Client: Which surface of the target does the binder cover?

Consultant: The target is an Imm33-like domain-containing protein from Pseudomonadota. The binder, an antibody Fv, covers strands and neighbouring loops that mix hydrophobic and acidic side chains, plus the end of a helix.

Client: Here is the target sequence: MTAPTAPTPQQKAVCDRYGLPVLVPEDMIAVALATLGRSPIYGTRIALPEGGNVSWFIHCGDYSDAEDFYQPVHAEHLHERLPHVMNYLCLPAGARFIIDTEGYEDVWIEAPDPGTAEAP

And the starting Fv: VH: QVQLVQSGAEVKKPGASVKVSCKGSGYKFNRGNLHWVRQAPGQRLEWIGEIDPYFNKTKYNQKFKGRVTLTVDISASTAYMELSSLRSEDTAVYYCARRGPGGGNEEVKIIWGQGTLVTVSS VL: DVVMTQSPLSLPVTPGEPASISCRSSQSVEYSYGINLLNWYLQKPGQSPQLLIYGASRRASGVPDRFSGSGSGTDFTLKISRVEAEDVGVYYCMQSLQIPYTFGQGTKVEIK

Folding the sequences together gives this model.
């Protein structure tokens, strides 16, 4: 599962819906595990830092700027805890999404402020 | 359906302040950024700033820094733009705007308030 | 600030004929390969602006296919293949690559 796989039709469909190129996710995703089960679900994809292996940051409900808010998770296991986000993981760097389990979806691109791309 | 309804027209004297409200409905208000844009008579649109109502995080056009404050009241589903030290050149229609929610196959759109005319005259 | 320059500023058209509006930015508005943070808006008389095109070339919800956008980097074009009476108003390009987000001067399209 760690080998790159072709995007699923559902992943392509999300990108196509917003006119965005497809970018396969890294093997590792940053997830705020303590927030799982809350709503809505927020995703932010930054440009992959040089030497880095994580570009996706996902949390549910309230955000915290605590240094240990996010934990690394293998992308291949994400469907077990967060099945609803799987279709969004091929959105390109700069993408943000807000979704819930009732069909709400908001996806857009936000270029970083002058300076550097940073984790939320 | 998302709607943004703004407060009514204001007439102010130079040096005063104005606070324009923007009430959202049909959407959980703490989701997505709200932008403020103005248009002076016969002029181009001008971006003032944005607020992320969930994180209460703001970005401002530096032209207005020090004079503009963006805030939200999540419980009232209302955003506010306050502009202080008004000058005659601040006479404009002020808009709030946000991206409309998608829903599966829905295409992108932007929801705009109806605009609030602020007139600054001596 | 990124300066957005439109031409023409006034565009009288005959219904049924094509129209073309140019927008040039003072620096590239390309965020990433294939992603140009360039929007087109139409403001009809007495109305709030409405989004026509985002990402340089993608039509917004409910926008007829007679509207098309093209271009990349610093040079962008909005085309209306056959102008209709309901298309009158002022057209603006806008960049959202960096703050402050900035609009062009506007192009007033009117029926002659």
């Amino acid at each position: 599962m760690t080998a790159p796989t072709a995007p699923t039709p559902q992943q392509k469909a999300v990108c196509d819906r917003y006119g965005l190129p497809v970018l396969v996710p890294e093997d590792m995703i940053a997830v705020a595990l303590a927030t799982l089960g809350r709503s809505p679900i927020y995703g932010t994809r930054i440009a992959l830092p040089e030497g880095g292996n994580v570009s996706w940051f996902i949390h549910c409900g309230d955000y915290s700027d605590a240094e240990d808010f996010y934990q690394p998770v293998h992308a291949e296991h994400l469907h077990e805890r967060l099945p609803h986000v799987m279709n969004y993981l091929c959105l390109p760097a700069g993408a943000r999404f807000i979704i819930d389990t009732e069909g709400y979806e908001d996806v857009w691109i936000e270029a970083p402020d002058p300076g550097t791309a940073e984790a939320p | 359906q998302v709607q943004l309804v703004q407060s009514g027209a204001e007439v102010k004297k130079p040096g005063a302040s104005v606070k324009v409200s923007c009430k959202g409905s049909g959407y959980k208000f703490n989701r997505g950024n709200l932008h403020w844009v103005r248009q002076a008579p016969g002029q181009r649109l001008e971006w003032i700033g944005e607020i992320d109502p969930y994180f209460n995080k703001t970005k401002y056009n530096q032209k207005f820094k020090g004079r503009v404050t963006l805030t939200v009241d999540i419980s009232a589903s209302t955003a506010y733009m306050e502009l202080s030290s008004l000058r005659s050149e601040d006479t404009a229609v002020y808009y709030c705007a946000r991206r409309g929610p998608g829903g599966g196959n829905e295409e992108v759109k932007i929801i705009w308030g109806q605009g609030t005319l602020v007139t600054v005259s001596s | 600030d990124v300066v957005m320059t439109q031409s023409p500023l006034s565009l009288p058209v005959t219904p049924g004929e094509p129209a073309s509006i140019s927008c040039r930015s003072s620096q590239s508005v390309e965020y990433s390969y294939g992603i140009n943070l360039l929007n087109w808006y139409l403001q009809k008389p007495g109305q709030s602006p409405q989004l026509l095109i985002y990402g340089a070339s993608r039509r917004a919800s409910g926008v007829p296919d007679r509207f098309s956008g093209s271009g990349s980097g610093t040079d962008f074009t909005l085309k209306i293949s056959r102008v209709e009476a309901e298309d009158v108003g002022v057209y603006y390009c806008m960049q959202s690559l960096q703050i402050p987000y900035t609009f062009g001067q506007g192009t007033k399209v009117e029926i002659k």

Consultant: Numbering is sequential along each chain. Binder residues are marked heavy or light, and all others belong to the target. Every structure and effect we discuss is a computed prediction, plausible but unconfirmed by measurement.

Client: What is the verdict on heavy R98W/R99K?

Consultant: Predicted to be detrimental, so the start remains the current lead. Heavy R99 forms a salt bridge with target D106 and rests against W108, while heavy R98 only grazes Y104 and D106. The candidate cannot be placed reliably, so its contacts offer no explanation.

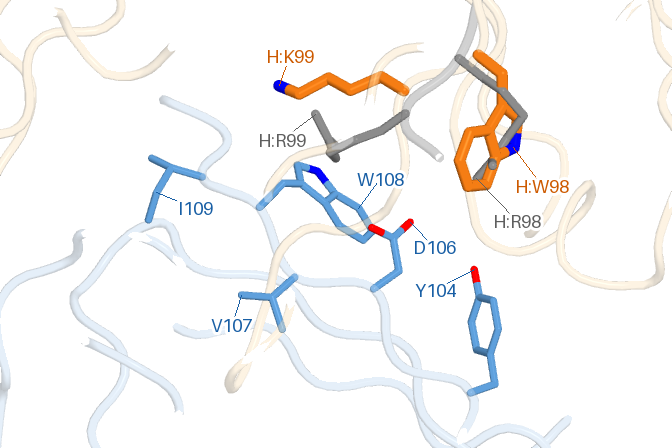
Heavy R98W/R99K, laid onto the earlier pose near target Y104, D106 and W108, with old side chains gray, new ones orange and target residues blue. Throughout, dashed lines are the polar contacts of just the one model drawn; the text follows the consensus of the predictions, so the two can differ.

Client: Would heavy R31Y strengthen the grip?

Consultant: Yes, modelled binding strengthens, and this becomes the current lead. Both side chains lie against target P40, I98 and Y104, but tyrosine replaces the salt bridge to D100 with a hydrogen bond. Its ring probably suits this largely hydrophobic patch better.

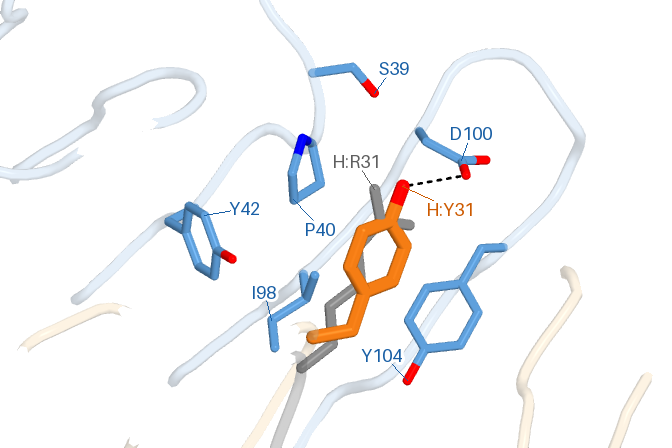
Heavy R31Y beside target P40, I98, D100 and Y104.

Client: Does heavy K57R/light R58N outperform the current lead?

Consultant: Yes, it is predicted to, and both edits carry forward. Heavy R57 brushes target Y63 as well as P120. Light N58 gives up hydrogen bonds to the D16 and R17 backbone, while heavy Y54 gains one to the G61 backbone. These contacts don't clearly explain the gain, and neither edit can take sole credit.

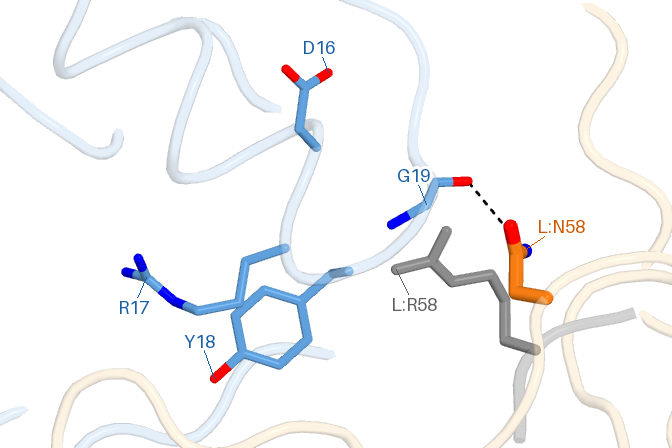
Light R58N beside target D16, R17, Y18 and G19.

Client: In short, what is the expected effect of heavy Y31H?

Consultant: It is expected to diminish binding, so tyrosine stays. Histidine keeps target P40 and I98 and hydrogen-bonds to Y42, but loses Y104 and D100. The smaller ring seems unable to span the patch.

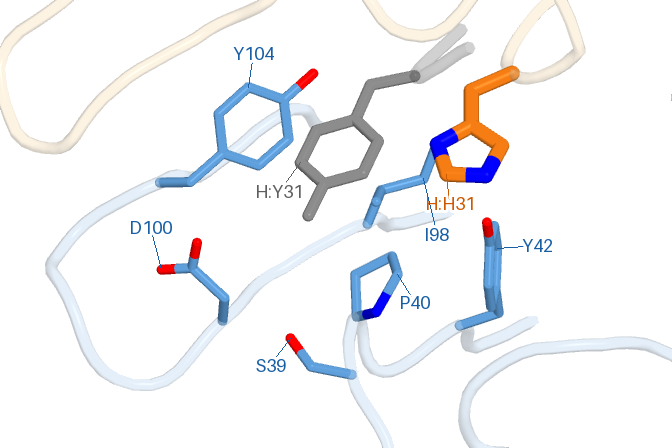
Heavy Y31H with target P40, Y42, I98, D100 and Y104.

Client: Does heavy R57N leave binding unchanged?

Consultant: Yes, essentially, in the prediction, and the current lead stands. Arginine only skims target Y63 and P120, and asparagine makes no lasting contact, so there is probably little to lose.

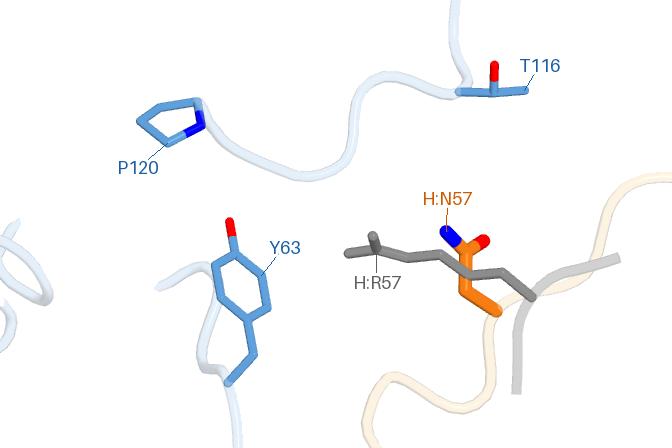
Heavy R57N near target Y63 and P120.

Client: Your verdict on heavy Y31R?

Consultant: Detrimental, as modelled, so tyrosine is kept. Arginine restores the salt bridge to target D100 and still meets Y104, but loses P40 and I98, while heavy K28 loses its own bridge to D100. The charge pair apparently cannot make up for the ring's packing.

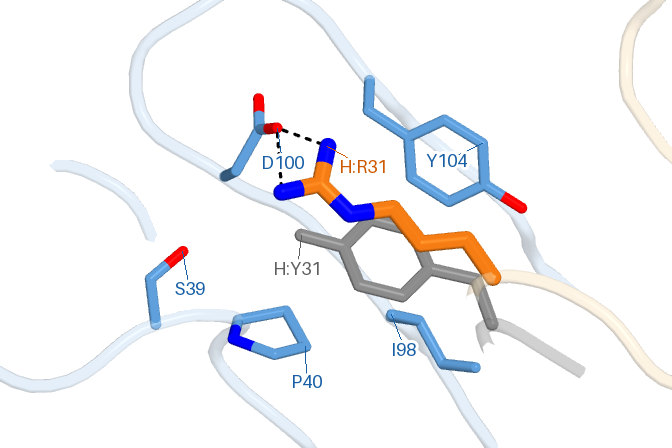
Heavy Y31R near target P40, I98, D100 and Y104.

Client: Would light Y54W tighten the hold?

Consultant: No, the predicted hold weakens, so the edit is dropped. This framework tyrosine grazes target R17 and Y18, whereas tryptophan settles against Y18. That closer contact doesn't explain the loss.

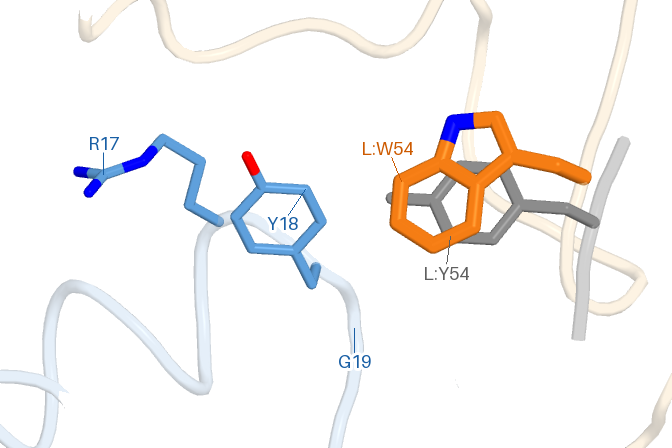
Light Y54W beside target R17, Y18 and G19.

Client: Does heavy E106Y beat the current lead?

Consultant: No, they are predicted to perform alike, and glutamate remains. In CDR-H3, tyrosine lies against target R17 and E105, where glutamate hardly reaches R17, but the added contact brings no evident benefit.

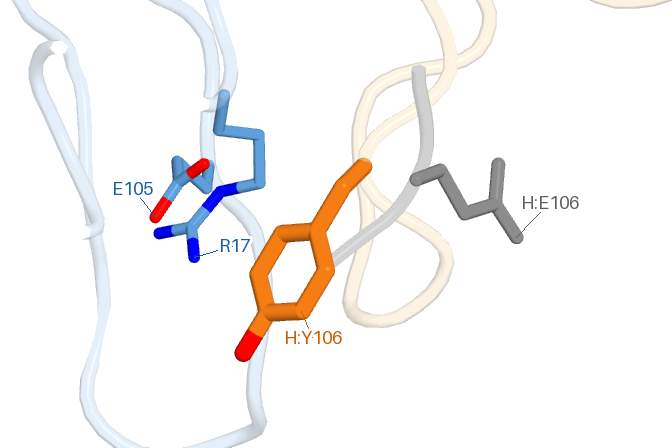
Heavy E106Y beside target R17 and E105.

Client: For my report, what should heavy G104A/I110Y do?

Consultant: It is expected to have little effect, so neither edit is kept. Heavy position 104 bonds backbone to backbone with target G103 as either glycine or alanine. Heavy position 110 has no stable target contact either way.

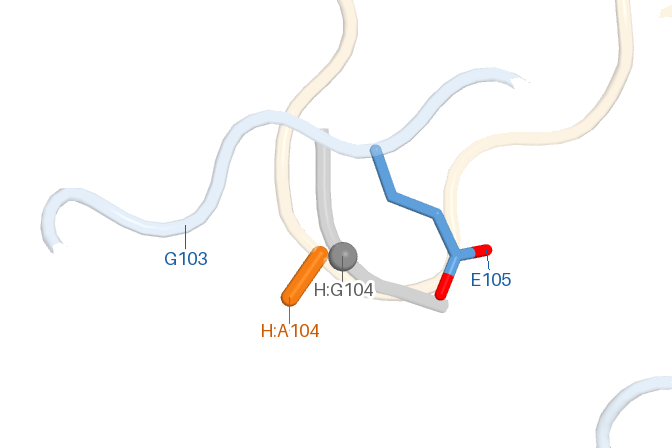
Heavy G104A near target G103 and E105.

Client: Does heavy N30R/light Y31F leave binding as it is?

Consultant: No, predicted binding goes up, and this becomes the current lead. Heavy N30 only grazes target Y42, whereas arginine forms a salt bridge with D62, which loses its hydrogen bonds to heavy Y54. Light F31 keeps tyrosine's contacts with G94, I109, A111 and P112, so the hydroxyl looks dispensable. The new charge pair may help, but neither edit is tested alone.

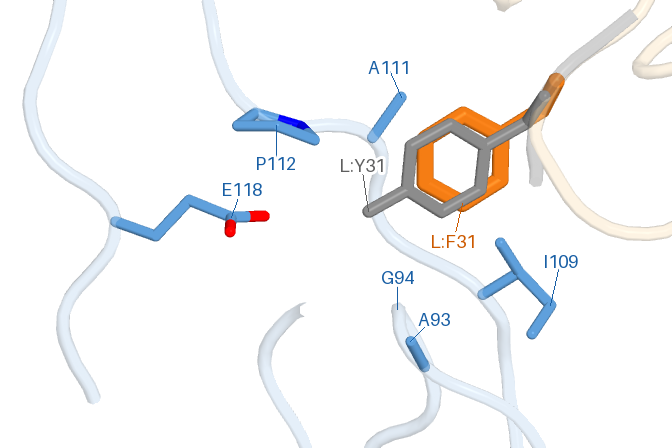
Light Y31F with target G94, I109, A111 and P112.

Client: And the verdict on heavy N33P/light Q98E?

Consultant: Neutral, as modelled, and neither edit is adopted. Proline meets target W108 where asparagine skims E110, but heavy P101 loses Y104, perhaps offsetting that. Light position 98 hardly reaches P114 before or after.

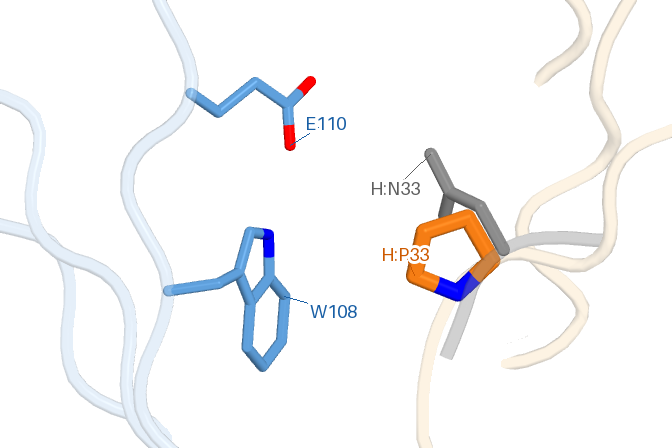
Heavy N33P near target W108 and E110.

Client: Would heavy K28A/light L37Y strengthen the grip?

Consultant: No, the predicted grip is far weaker, so the current lead holds. Alanine removes heavy K28's salt bridges to target D100 and E102. Light L37 rests on I109, whereas the bulkier tyrosine meets A111 instead. Either change could be costly.

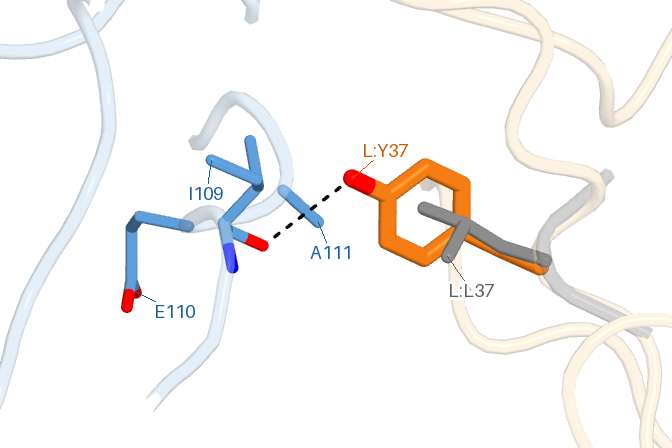
Light L37Y near target I109, E110 and A111, with the old binder laid onto the new pose.

Client: Does heavy F55N/R98F outperform the current lead?

Consultant: No, it is predicted to fall far behind, and both edits are dropped. Heavy F55 nestles among target Y42, H59, Y63 and P120, while asparagine only brushes Y63. Heavy F98 loses arginine's hydrogen bond to Y104. Lost aromatic packing is a plausible cause, though the edits aren't separated.

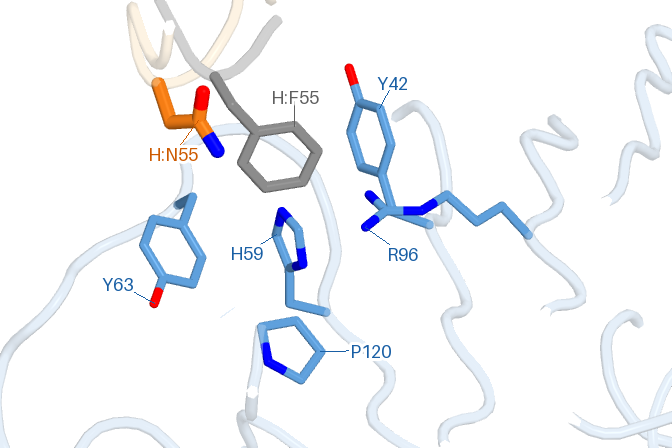
Heavy F55N with target Y42, H59, Y63 and P120.

Client: Briefly, what effect is expected from heavy Y31R/light Y33D?

Consultant: Greatly diminished binding is expected, so the candidate is discarded. Heavy R31 pairs with target D100 but loses I98. Light Y33 lies against L23, whereas aspartate merely grazes P21. Both edits put charge beside hydrophobic surface, which probably suits it poorly.

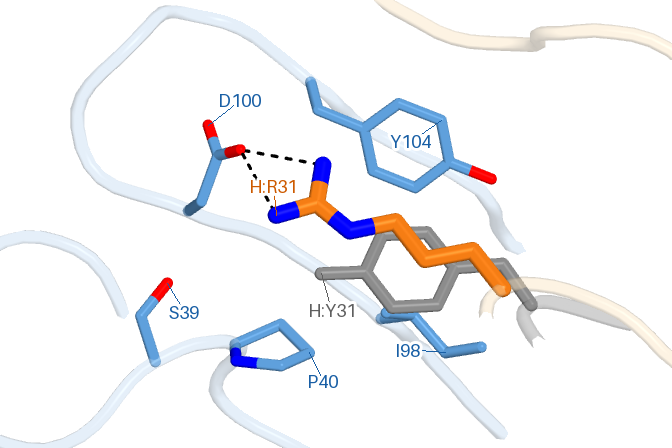
Heavy Y31R beside target P40, I98, D100 and Y104.

Client: Does heavy K59N/R99E leave binding unchanged?

Consultant: No, computed binding drops sharply, so neither edit is kept. Heavy K59 forms salt bridges with target E110 and D113, and heavy R99 with D106. The candidate has no trustworthy pose, but removing one positive charge and reversing another probably sits badly with these acids.

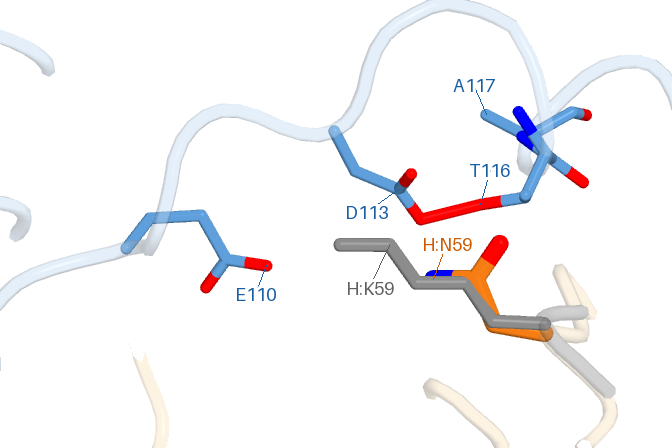
Heavy K59N near target E110 and D113.

Client: What is the verdict on heavy K59V?

Consultant: Predicted to be strongly detrimental, so lysine stays. Valine loses the salt bridges to target E110 and D113 and finds no lasting contact. As a single edit, it suggests that lysine's charge and reach matter here.

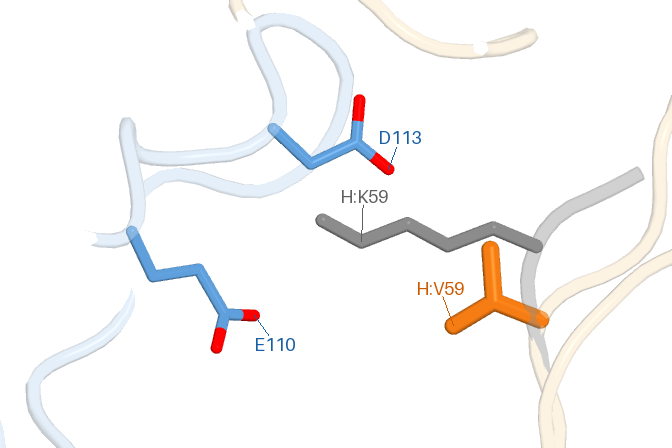
Heavy K59V beside target E110 and D113.

Client: Would heavy Y31S/light I35L strengthen binding?

Consultant: No, modelled binding is much weaker, so the current lead stands. Serine keeps target I98 and hydrogen-bonds to Y104 but loses P40. Light L35 keeps L20, P21 and I109 but loses P92. Thinner packing at either site could be responsible.

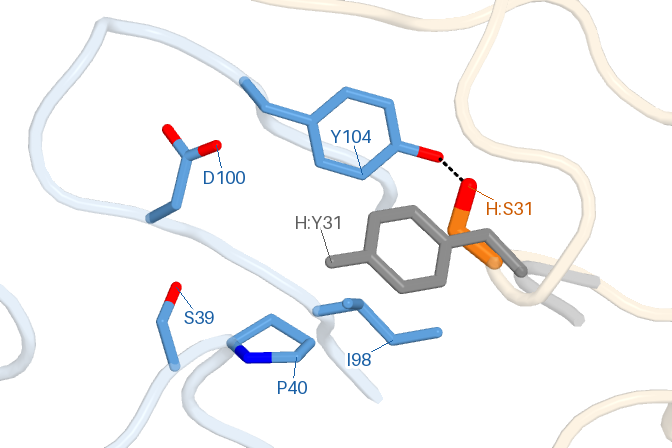
Heavy Y31S with target P40, I98 and Y104.

Client: Which design comes out best overall?

Consultant: The one carrying heavy N30R/R31Y/K57R and light Y31F/R58N. It is predicted to bind far better than the start, with a confidently modelled interface. Its sequence: VH: QVQLVQSGAEVKKPGASVKVSCKGSGYKFRYGNLHWVRQAPGQRLEWIGEIDPYFNRTKYNQKFKGRVTLTVDISASTAYMELSSLRSEDTAVYYCARRGPGGGNEEVKIIWGQGTLVTVSS VL: DVVMTQSPLSLPVTPGEPASISCRSSQSVEFSYGINLLNWYLQKPGQSPQLLIYGASNRASGVPDRFSGSGSGTDFTLKISRVEAEDVGVYYCMQSLQIPYTFGQGTKVEIK

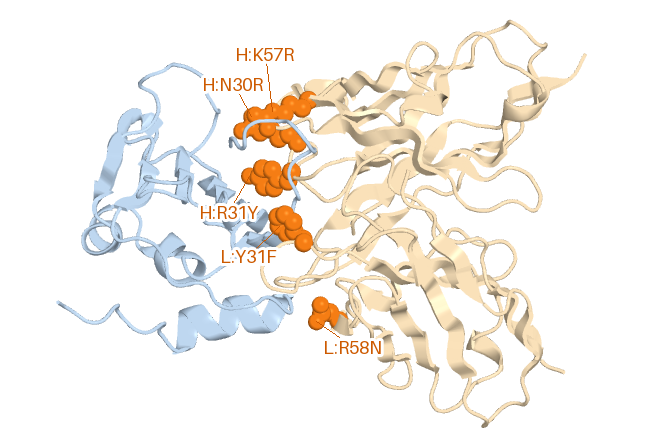
The final complex, with the target pale blue, the binder pale orange and side chains that differ from the start as orange spheres.

Client: What does this target want from a binder?

Consultant: The predictions favor hydrophobic packing flanked by positive charges. Heavy position 31 does best with tyrosine against target P40, I98 and Y104, and heavy position 59 with lysine beside E110 and D113.

Paired edits suggest, less firmly, keeping heavy F55 aromatic beside target Y42 and Y63, and light F31, Y33, I35 and L37 over the surface around target L23, P92 and I109. They also support basic residues facing acids: heavy K28 at D100 and E102, heavy R30 at D62, and heavy R99 at D106.

The predictions disfavor removing or reversing those charges, replacing well-packed rings with small or charged residues, and tryptophan at light position 54. Extra contact alone does not ensure better modelled binding.